# Fitting a nanobody to a CinA-like protein

How does a binder hold a surface that offers so little to bury? This site on the competence/damage-inducible CinA-like protein from Pseudomonadota is rich in alanine and serine, with accessible backbone and with arginines close to a glutamate. A nanobody has to fit against small side chains while satisfying polar groups and accommodating both charges.

All structures and binding effects described here are predictions, and none has been measured.

Target sequence: MLVTDAQLQQLATRVAAALSARAWRLVTAESLTGGQIAKVCTDIPGSSAWFDRAFVTYSPQAKQEMLGLSSELLERAGIVSEAVAAAMASAALARSQAEVSIAVTGVAGPGGGSAQTPVGTLCCAWMDRDRLAEKQPPQVETCHFNGDRDQVRRQSVQYSLARLLDILA

Starting nanobody: EVQLVESGGGLVKPGGSLRLSCAASGFISSSSIKYWFRQAPGKEREFVSAIGYTGDKNYADSVKGRFTISRDNAKNSLYLQMNSLRAEDTAVYYCVTRNVLGDEINKYWGQGTLVTVSS

In silico complex, binder last:
């Protein structure tokens, strides 16, 4: 089923309400989504009260320079991995004034897939300052979506925000 | 240390209006977010409104169209204009500032001001 702009807007509205109820702000670290999580969030009027910033770390070098991820990690775990997503979430949180982070890396297609990370793969991570204070690791998940490049990206945005709602509940 | 003092609460009849004020002292960063929360008797504290550093405003559904948040940065003050008040708006209203100093995020709460909507 096609993920629509209206569905994403409704989901972002629910995220806004959940973050506002906690007086929390969100930071994102995005690769395959190209900034679309941030765009969907900031489409909501009043978002400056609950959205802090985004790091669009589209290239491996951007992940190193903007978020301080080591070349060793990127080589060992692969750019599309739960380990890299987790590191992105932690680093984004540390480099922000937010209480919670989302990180996404994956393969939007139509090319760029491999046997281990086929087209449609999303690795997603969520981190927050309460988990950090309790010395808990970021929450990580791997998903596999169908559809063209646009739909893989839209599903990635939808999934990352929907799971954030579950974490905030 | 940031200190917040609310004022302007009181008794008002349904349909009436009140304007709440919050005076802040201490250092408040330019990236601070300011809020109104309220707590009705026997209920949990709930979000009412927020104003971001750009002046963007956000409201709970229950107050949209009736309440207006505003601020005066020169006076370090936050306001809530409450119109068309209803019995269910009866609550203690709290001013909240989310402030960042260094690497710490601190949320400061005022003592609250009571608003009673009753005939």
């Amino acid at each position: 089923m096609l993920v629509t702009d209206a569905q994403l807007q409704q989901l972002a509205t629910r995220v806004a309400a959940a973050l506002s109820a906690r007086a929390w702000r969100l930071v994102t670290a995005e690769s395959l989504t190209g900034g679309q999580i941030a765009k969907v969030c900031t489409d909501i009027p009043g978002s400056s009260a609950w959205f802090d910033r985004a790091f669009v770390t589209y290239s491996p070098q951007a992940k190193q320079e903007m978020l301080g991820l080591s070349s060793e990690l990127l080589e060992r775990a692969g750019i599309v991995s739960e380990a890299v997503a987790a590191a992105m979430a932690s680093a984004a949180l540390a480099r922000s004034q937010a209480e919670v982070s989302i990180a996404v890396t994956g393969v939007a297609g139509p090319g760029g897939g491999s046997a281990q990370t086929p087209v449609g793969t999303l690795c997603c991570a969520w981190m927050d300052r309460d988990r950090l204070a309790e010395k808990q690791p970021p929450q990580v998940e791997t998903c596999h979506f169908n559809g063209d490049r646009d739909q893989v990206r839209r599903q990635s945005v939808q999934y990352s925000l929907a799971r954030l709602l579950d974490i905030l509940a | 240390e940031v200190q917040l003092v609310e004022s302007g609460g009181g008794l008002v009849k349904p349909g009436g209006s009140l304007r709440l004020s919050c005076a802040a002292s201490g250092f408040i960063s330019s990236s601070s977010i300011k809020y109104w929360f309220r707590q009705a008797p026997g209920k949990e504290r709930e979000f009412v409104s927020a104003i971001g550093y750009t002046g963007d405003k956000n409201y709970a559904d229950s107050v949209k169209g009736r309440f207006t948040i505003s601020r005066d940065n020169a006076k370090n003050s936050l306001y809530l204009q409450m119109n068309s008040l209803r019995a269910e708006d009866t609550a203690v209203y709290y001013c909240v500032t989310r402030n960042v100093l260094g690497d710490e995020i601190n949320k400061y709460w005022g003592q609250g001001t009571l608003v009673t909507v009753s005939s």

Residues are numbered sequentially along each chain, not by an antibody scheme. Each variant is made from the incumbent, the best design up to that point.

## The base of CDR3, and CDR2

Q: Is K107Y, in CDR3, tolerated without loss of predicted affinity?

A: No, predicted affinity falls sharply, and the starting design stays. The binder's Lys107 hydrogen-bonds to the backbone of target Arg22 and Ala23, rests against Ala23 and forms a salt bridge with target Glu99. The tyrosine variant cannot be placed reliably, so the lysine's contacts may matter in this particular background.

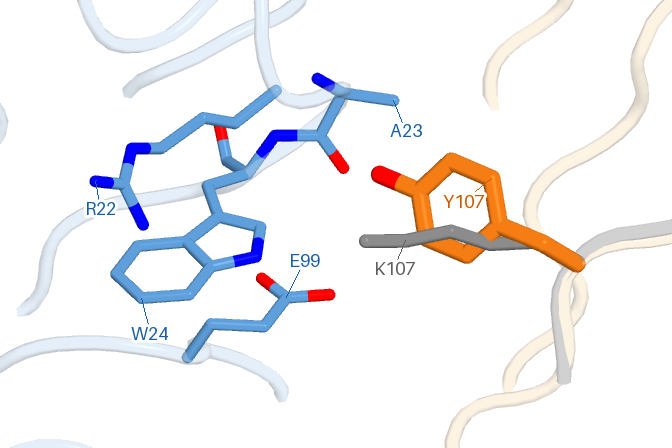
K107Y overlaid on the earlier pose, with the old side chain gray, the new one orange, and target Arg22, Ala23, Trp24 and Glu99 blue. Throughout, dashed lines are the polar contacts of just the one model drawn; the discussion ignores those that don't recur across predictions.

Q: Up, down or flat: where does predicted binding go after T54D, in CDR2?

A: Up, and T54D enters the incumbent. Threonine and aspartate both hydrogen-bond to target Ser48, while the binder's nearby Asp56 trades its packing on Ser48 for a hydrogen bond to the backbone of target Gly46. A carboxylate may be a better partner for the serine hydroxyl, or the loop may simply sit better.

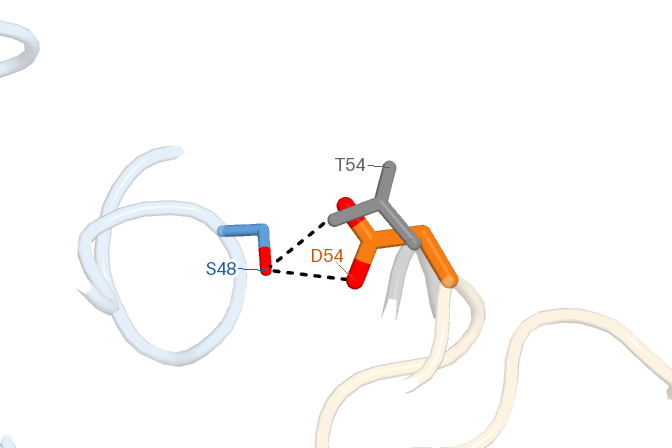
T54D beside target Ser48.

Q: With Asp54 in the binder, is K107Y favourable or unfavourable?

A: Neither; it looks neutral in the prediction and is not kept. Tyr107 replaces the lysine's salt bridge and contacts at target Arg22 and Ala23 with a hydrogen bond to target Glu99. The same substitution is very costly in the starting design, a dependence on background that the contacts do not explain.

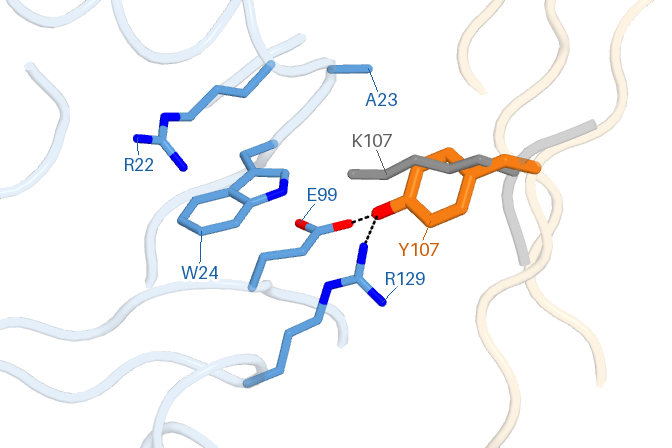
K107Y among target Arg22, Ala23, Trp24, Glu99 and Arg129.

## Across the three loops

Q: What would you expect from I33P/D54G?

A: Expect much weaker binding, so the incumbent stands. Ile33 in CDR1 lies against target Ala49, and Asp54 in CDR2 bonds to target Ser48; the variant has no dependable pose. Proline restricts the backbone, while glycine loosens it and removes the bonding side chain. Either could be responsible.

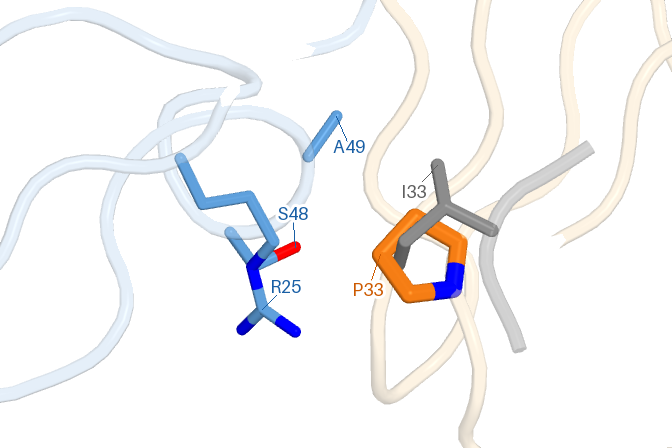
I33P near target Arg25, Ser48 and Ala49.

Q: Does CDR3 tolerate R98V/I105A?

A: No, much of the predicted affinity is lost, and the pair is dropped. The binder's Arg98 pairs with target Glu99, bonds to the backbone of Gln97 and lies along Arg25 despite their like charges. Its Ile105 covers target Gln97, Glu99 and Arg129. No convincing complex forms with the shorter side chains, which probably cannot span this patch.

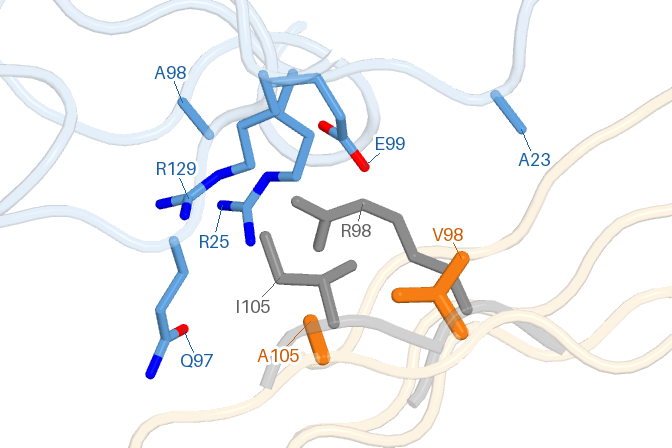
R98V/I105A overlaid on the earlier pose, with target Arg25, Gln97, Glu99 and Arg129.

Q: Is modelled binding up, down or flat after I33Y/D56N?

A: Far down, leaving the incumbent in place. The binder's Ile33 meets target Ala49, and its Asp56 touches and bonds to target Gly46. Tyrosine may be too bulky, or the aspartate's charge may be missed, but the variant's placement is too uncertain to tell.

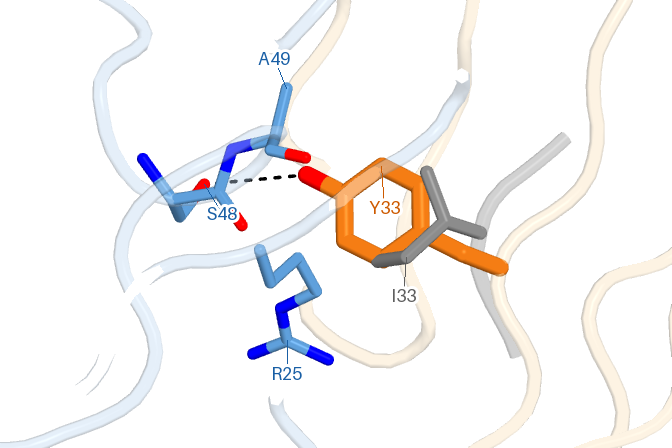
I33Y near target Arg25, Ser48 and Ala49.

Q: Is Y53L/K107F favourable or unfavourable for binding?

A: Unfavourable, by prediction, and neither substitution is kept. Tyr53 in CDR2 rests on target Ser48, whereas leucine only grazes Ser48 and Arg25. In CDR3, Phe107 still meets target Ala23 but has no polar group to replace the lysine's hydrogen bonds or salt bridge. Both losses may contribute.

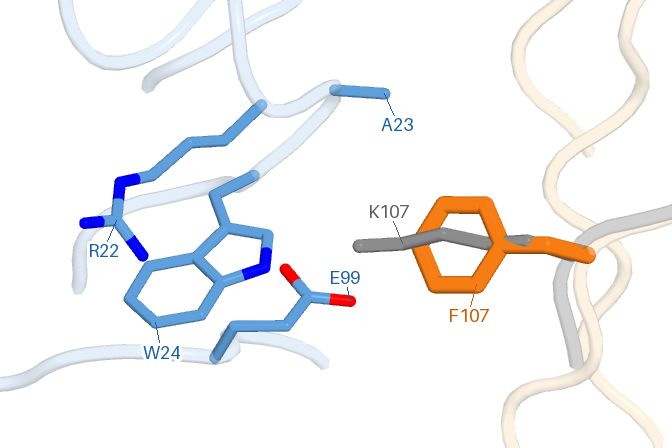
K107F beside target Arg22, Ala23, Trp24 and Glu99.

Q: What should happen if D56W is applied to CDR2?

A: Expect weaker binding; Asp56 stays. Tryptophan lies against target Pro45 and Gly46, and the binder's Ile33 gains contact with target Arg25, but the hydrogen bond to the Gly46 backbone disappears. This target loop seems to prefer a polar partner to extra nonpolar surface.

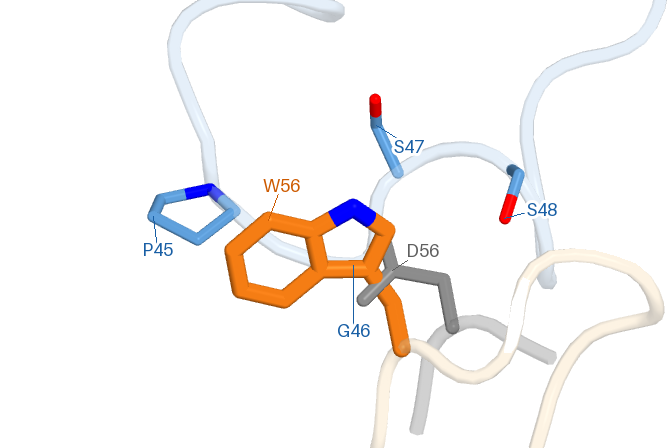
D56W against target Pro45, Gly46, Ser47 and Ser48.

Q: Can the binder take S31Y/K107N without losing affinity?

A: No, the predicted loss is large, and the incumbent holds. Ser31 in CDR1 only brushes target Arg25 and Gln97, while Lys107 in CDR3 reaches target Arg22, Ala23 and Glu99. Tyrosine might crowd its neighbours and asparagine might fall short, though there is no trustworthy pose to check against.

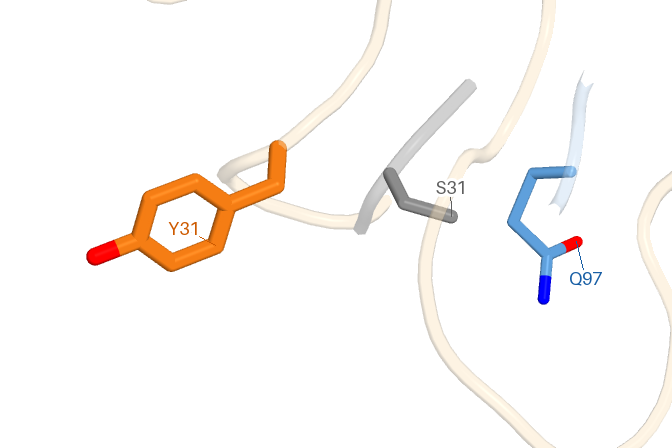
S31Y next to target Gln97.

Q: Up, down or flat: predicted binding after Y35W, in CDR1?

A: Steeply down, so Tyr35 is retained. Its ring sits against target Ala23, and with tryptophan the nanobody finds no clear seat. Since nothing else changes, the result suggests a snug space that a larger ring system does not fit.

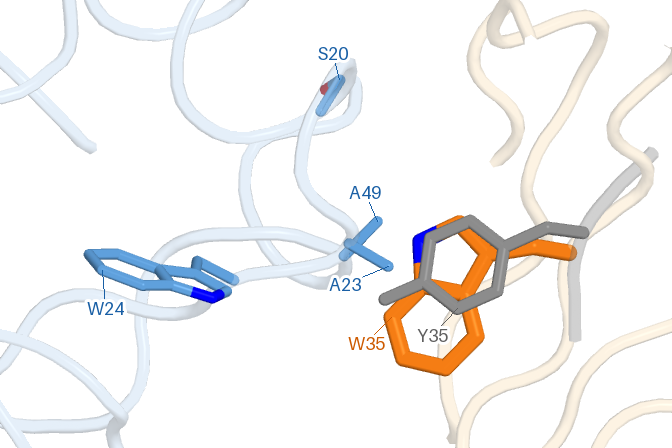
Y35W among target Ser20, Ala23, Trp24 and Ala49.

Q: Is the combination Y35W/D56R favourable or unfavourable?

A: Strongly unfavourable for predicted binding, and it is set aside. It alters the binder's contacts with both target Ala23 and Gly46, and no reliable arrangement results. Y35W is already very costly alone, so this says little about the arginine.

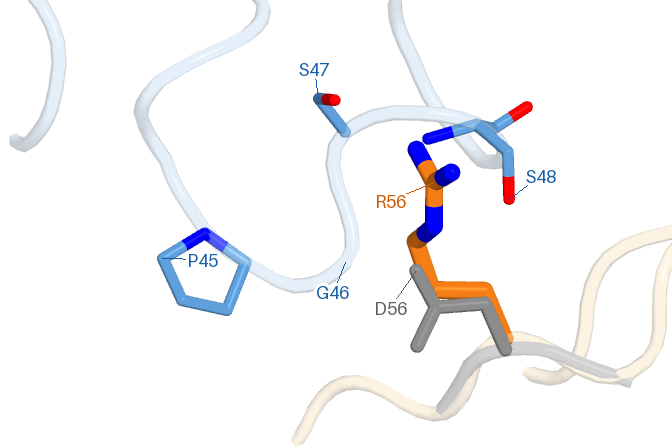
D56R overlaid on the earlier pose, by target Pro45, Gly46, Ser47 and Ser48.

## CDR3 and its surroundings

Q: What would you expect from D103Y/K107Y, both in CDR3?

A: Expect stronger binding, probably; both substitutions join the incumbent. Asp103 hardly reaches target Arg129, but Tyr103 lies across target Ala94, Arg95 and Ser96 and makes a backbone hydrogen bond with Arg129. Tyr107 again exchanges the lysine's contacts for a hydrogen bond to target Glu99. The binder also gains hydrogen bonds involving backbone, from Arg98 to target Ala23 and from Gly102 to target Gln97. Because K107Y alone is neutral in this background, the broad ring at 103 is the likelier source of the gain, although the two may cooperate.

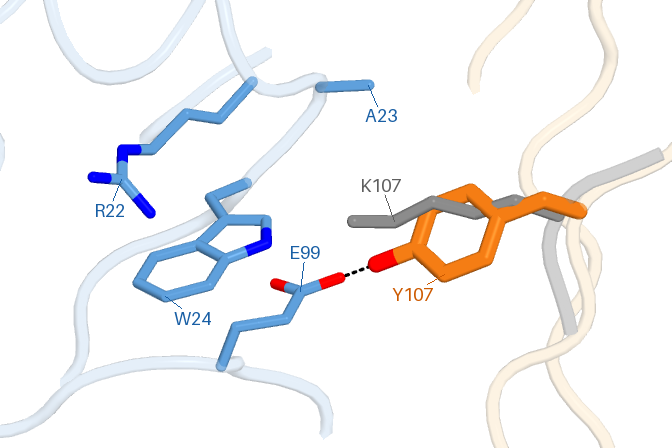
K107Y with target Arg22, Ala23, Trp24 and Glu99.

Q: Is I105S tolerated in CDR3?

A: No, computed affinity drops heavily, and Ile105 remains. Isoleucine nestles against target Gln97, Glu99 and Arg129, whereas the serine variant has no settled position. These polar target residues have hydrocarbon stems, which a branched nonpolar side chain probably covers much better than a small hydroxyl group can.

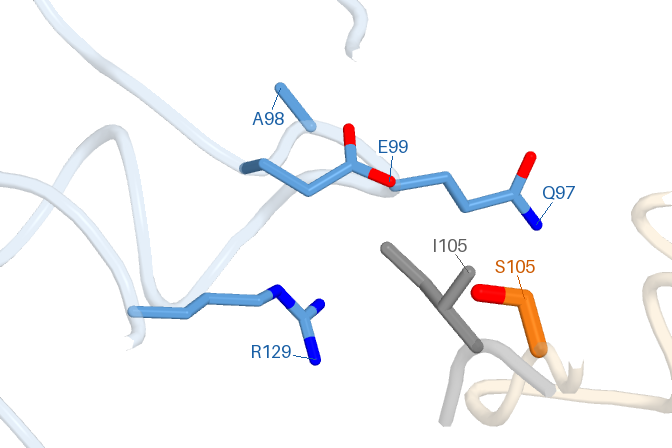
I105S overlaid on the earlier pose, with target Gln97, Ala98, Glu99 and Arg129.

Q: Does R98Y/Y103N send predicted binding up, down or neither?

A: Far down, and the incumbent is unchanged. Tyrosine cannot reproduce the salt bridge from the binder's Arg98 to target Glu99, and asparagine lacks the ring that covers target Ala94 to Ser96. No credible complex emerges, and the two effects cannot be separated.

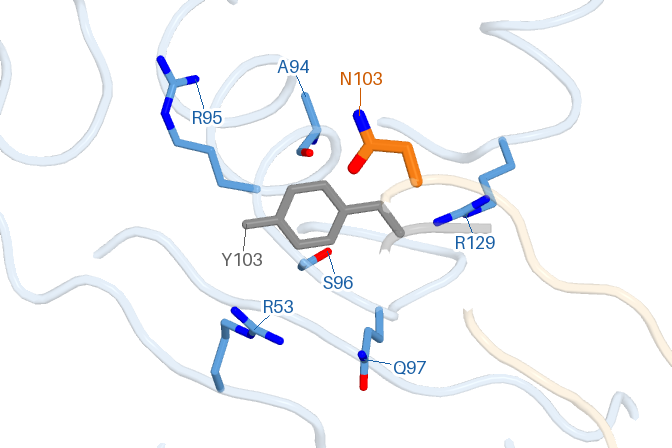
Y103N overlaid on the earlier pose, near target Ala94, Arg95, Ser96 and Arg129.

Q: Is K34M/V100T favourable or unfavourable for binding?

A: Favourable in the prediction, and this variant becomes the incumbent. Neither lysine nor methionine at CDR1 position 34 keeps steady contact with the target, and Thr100 in CDR3 rests on target Gln97 as the similarly shaped valine does. The contacts change in CDR2, where Tyr53 and Asp54 release target Ser48 and Asp56 settles against it, bonding to its side chain and backbone. The benefit may be indirect and cannot be assigned to either substitution.

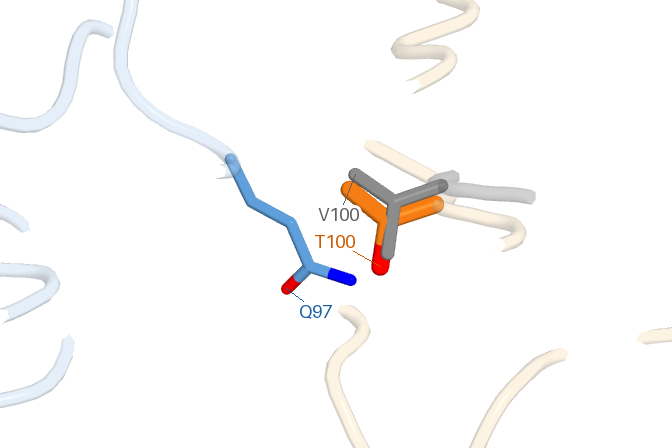
V100T beside target Gln97.

Q: What is likely if Y103R/Y107D is applied to CDR3?

A: Expect far weaker binding, so both tyrosines stay. The binder's Tyr103 covers target Ala94 to Ser96, and its Tyr107 touches and bonds to target Glu99. The variant cannot be positioned with confidence. Repulsion is plausible, since the new arginine would approach target Arg95 and Arg129, and the aspartate would face Glu99.

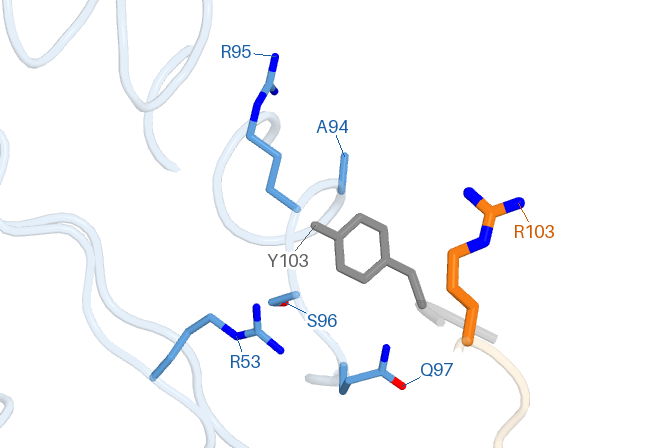
Y103R near target Arg53, Ala94, Arg95, Ser96 and Gln97.

Q: Is D56R/R98V tolerated without loss of affinity?

A: No, a large loss is predicted, and the incumbent is kept. The pair removes the binder side chains that bond to target Gly46 and Ser48 on one side and to Ala23, Gln97 and Glu99 on the other. No well-defined complex remains, perhaps because both polar anchors go together.

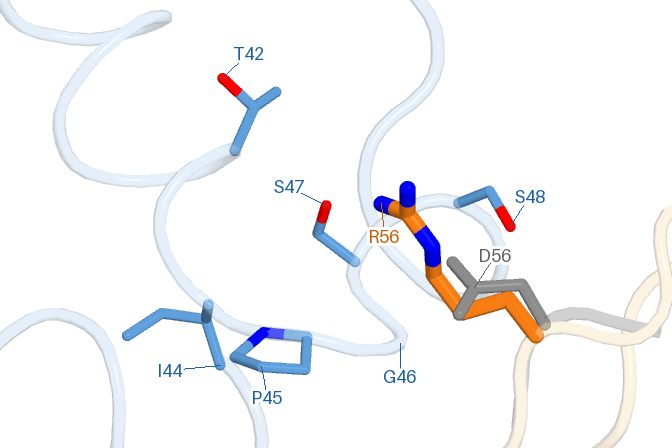
D56R overlaid on the earlier pose, beside target Pro45, Gly46, Ser47 and Ser48.

## The whole interface

The best design of the series carries K34M/T54D/V100T/D103Y/K107Y. Its predicted binding is far better than that of the starting nanobody, and its interface is modelled with confidence.

Final sequence: EVQLVESGGGLVKPGGSLRLSCAASGFISSSSIMYWFRQAPGKEREFVSAIGYDGDKNYADSVKGRFTISRDNAKNSLYLQMNSLRAEDTAVYYCVTRNTLGYEINYYWGQGTLVTVSS

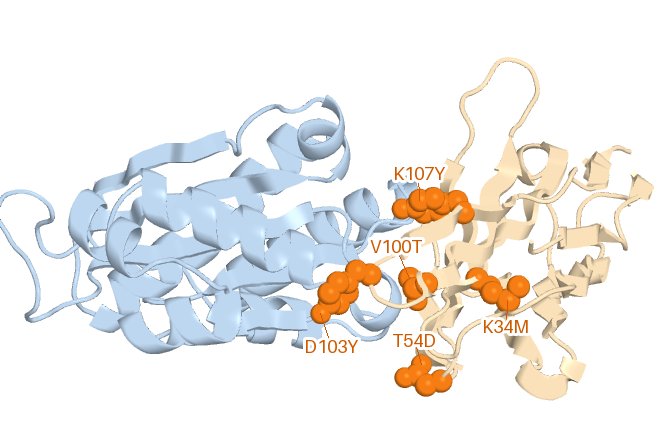
The final complex, with the target pale blue, the binder pale orange and the side chains that differ from the start as orange spheres.

The predictions favour a CDR3 that covers the target from Ala94 to Glu99, with an aromatic ring at binder position 103 and a branched nonpolar side chain at 105. Arginine at 98 links target Glu99 to nearby backbone, and every variant lacking it fares badly, although each also carries another substitution. Position 107 accepts lysine or, in backgrounds with Asp54, tyrosine; both offer Glu99 a hydrogen-bond donor.

In CDR2, the predictions favour aspartate at 54 and 56, with the latter bonding to target Gly46 and Ser48. In CDR1, they keep Ile33 against target Arg25 and Ala49, and Tyr35 against target Ala23. Framework Phe37 and Phe47, never varied, extend that packing over target Ser20, Ala21 and Ala23. The predictions argue against tryptophan at binder position 35 or 56, a small polar residue at 105 and, more tentatively, charges at 103 and 107 that match those of the target residues opposite.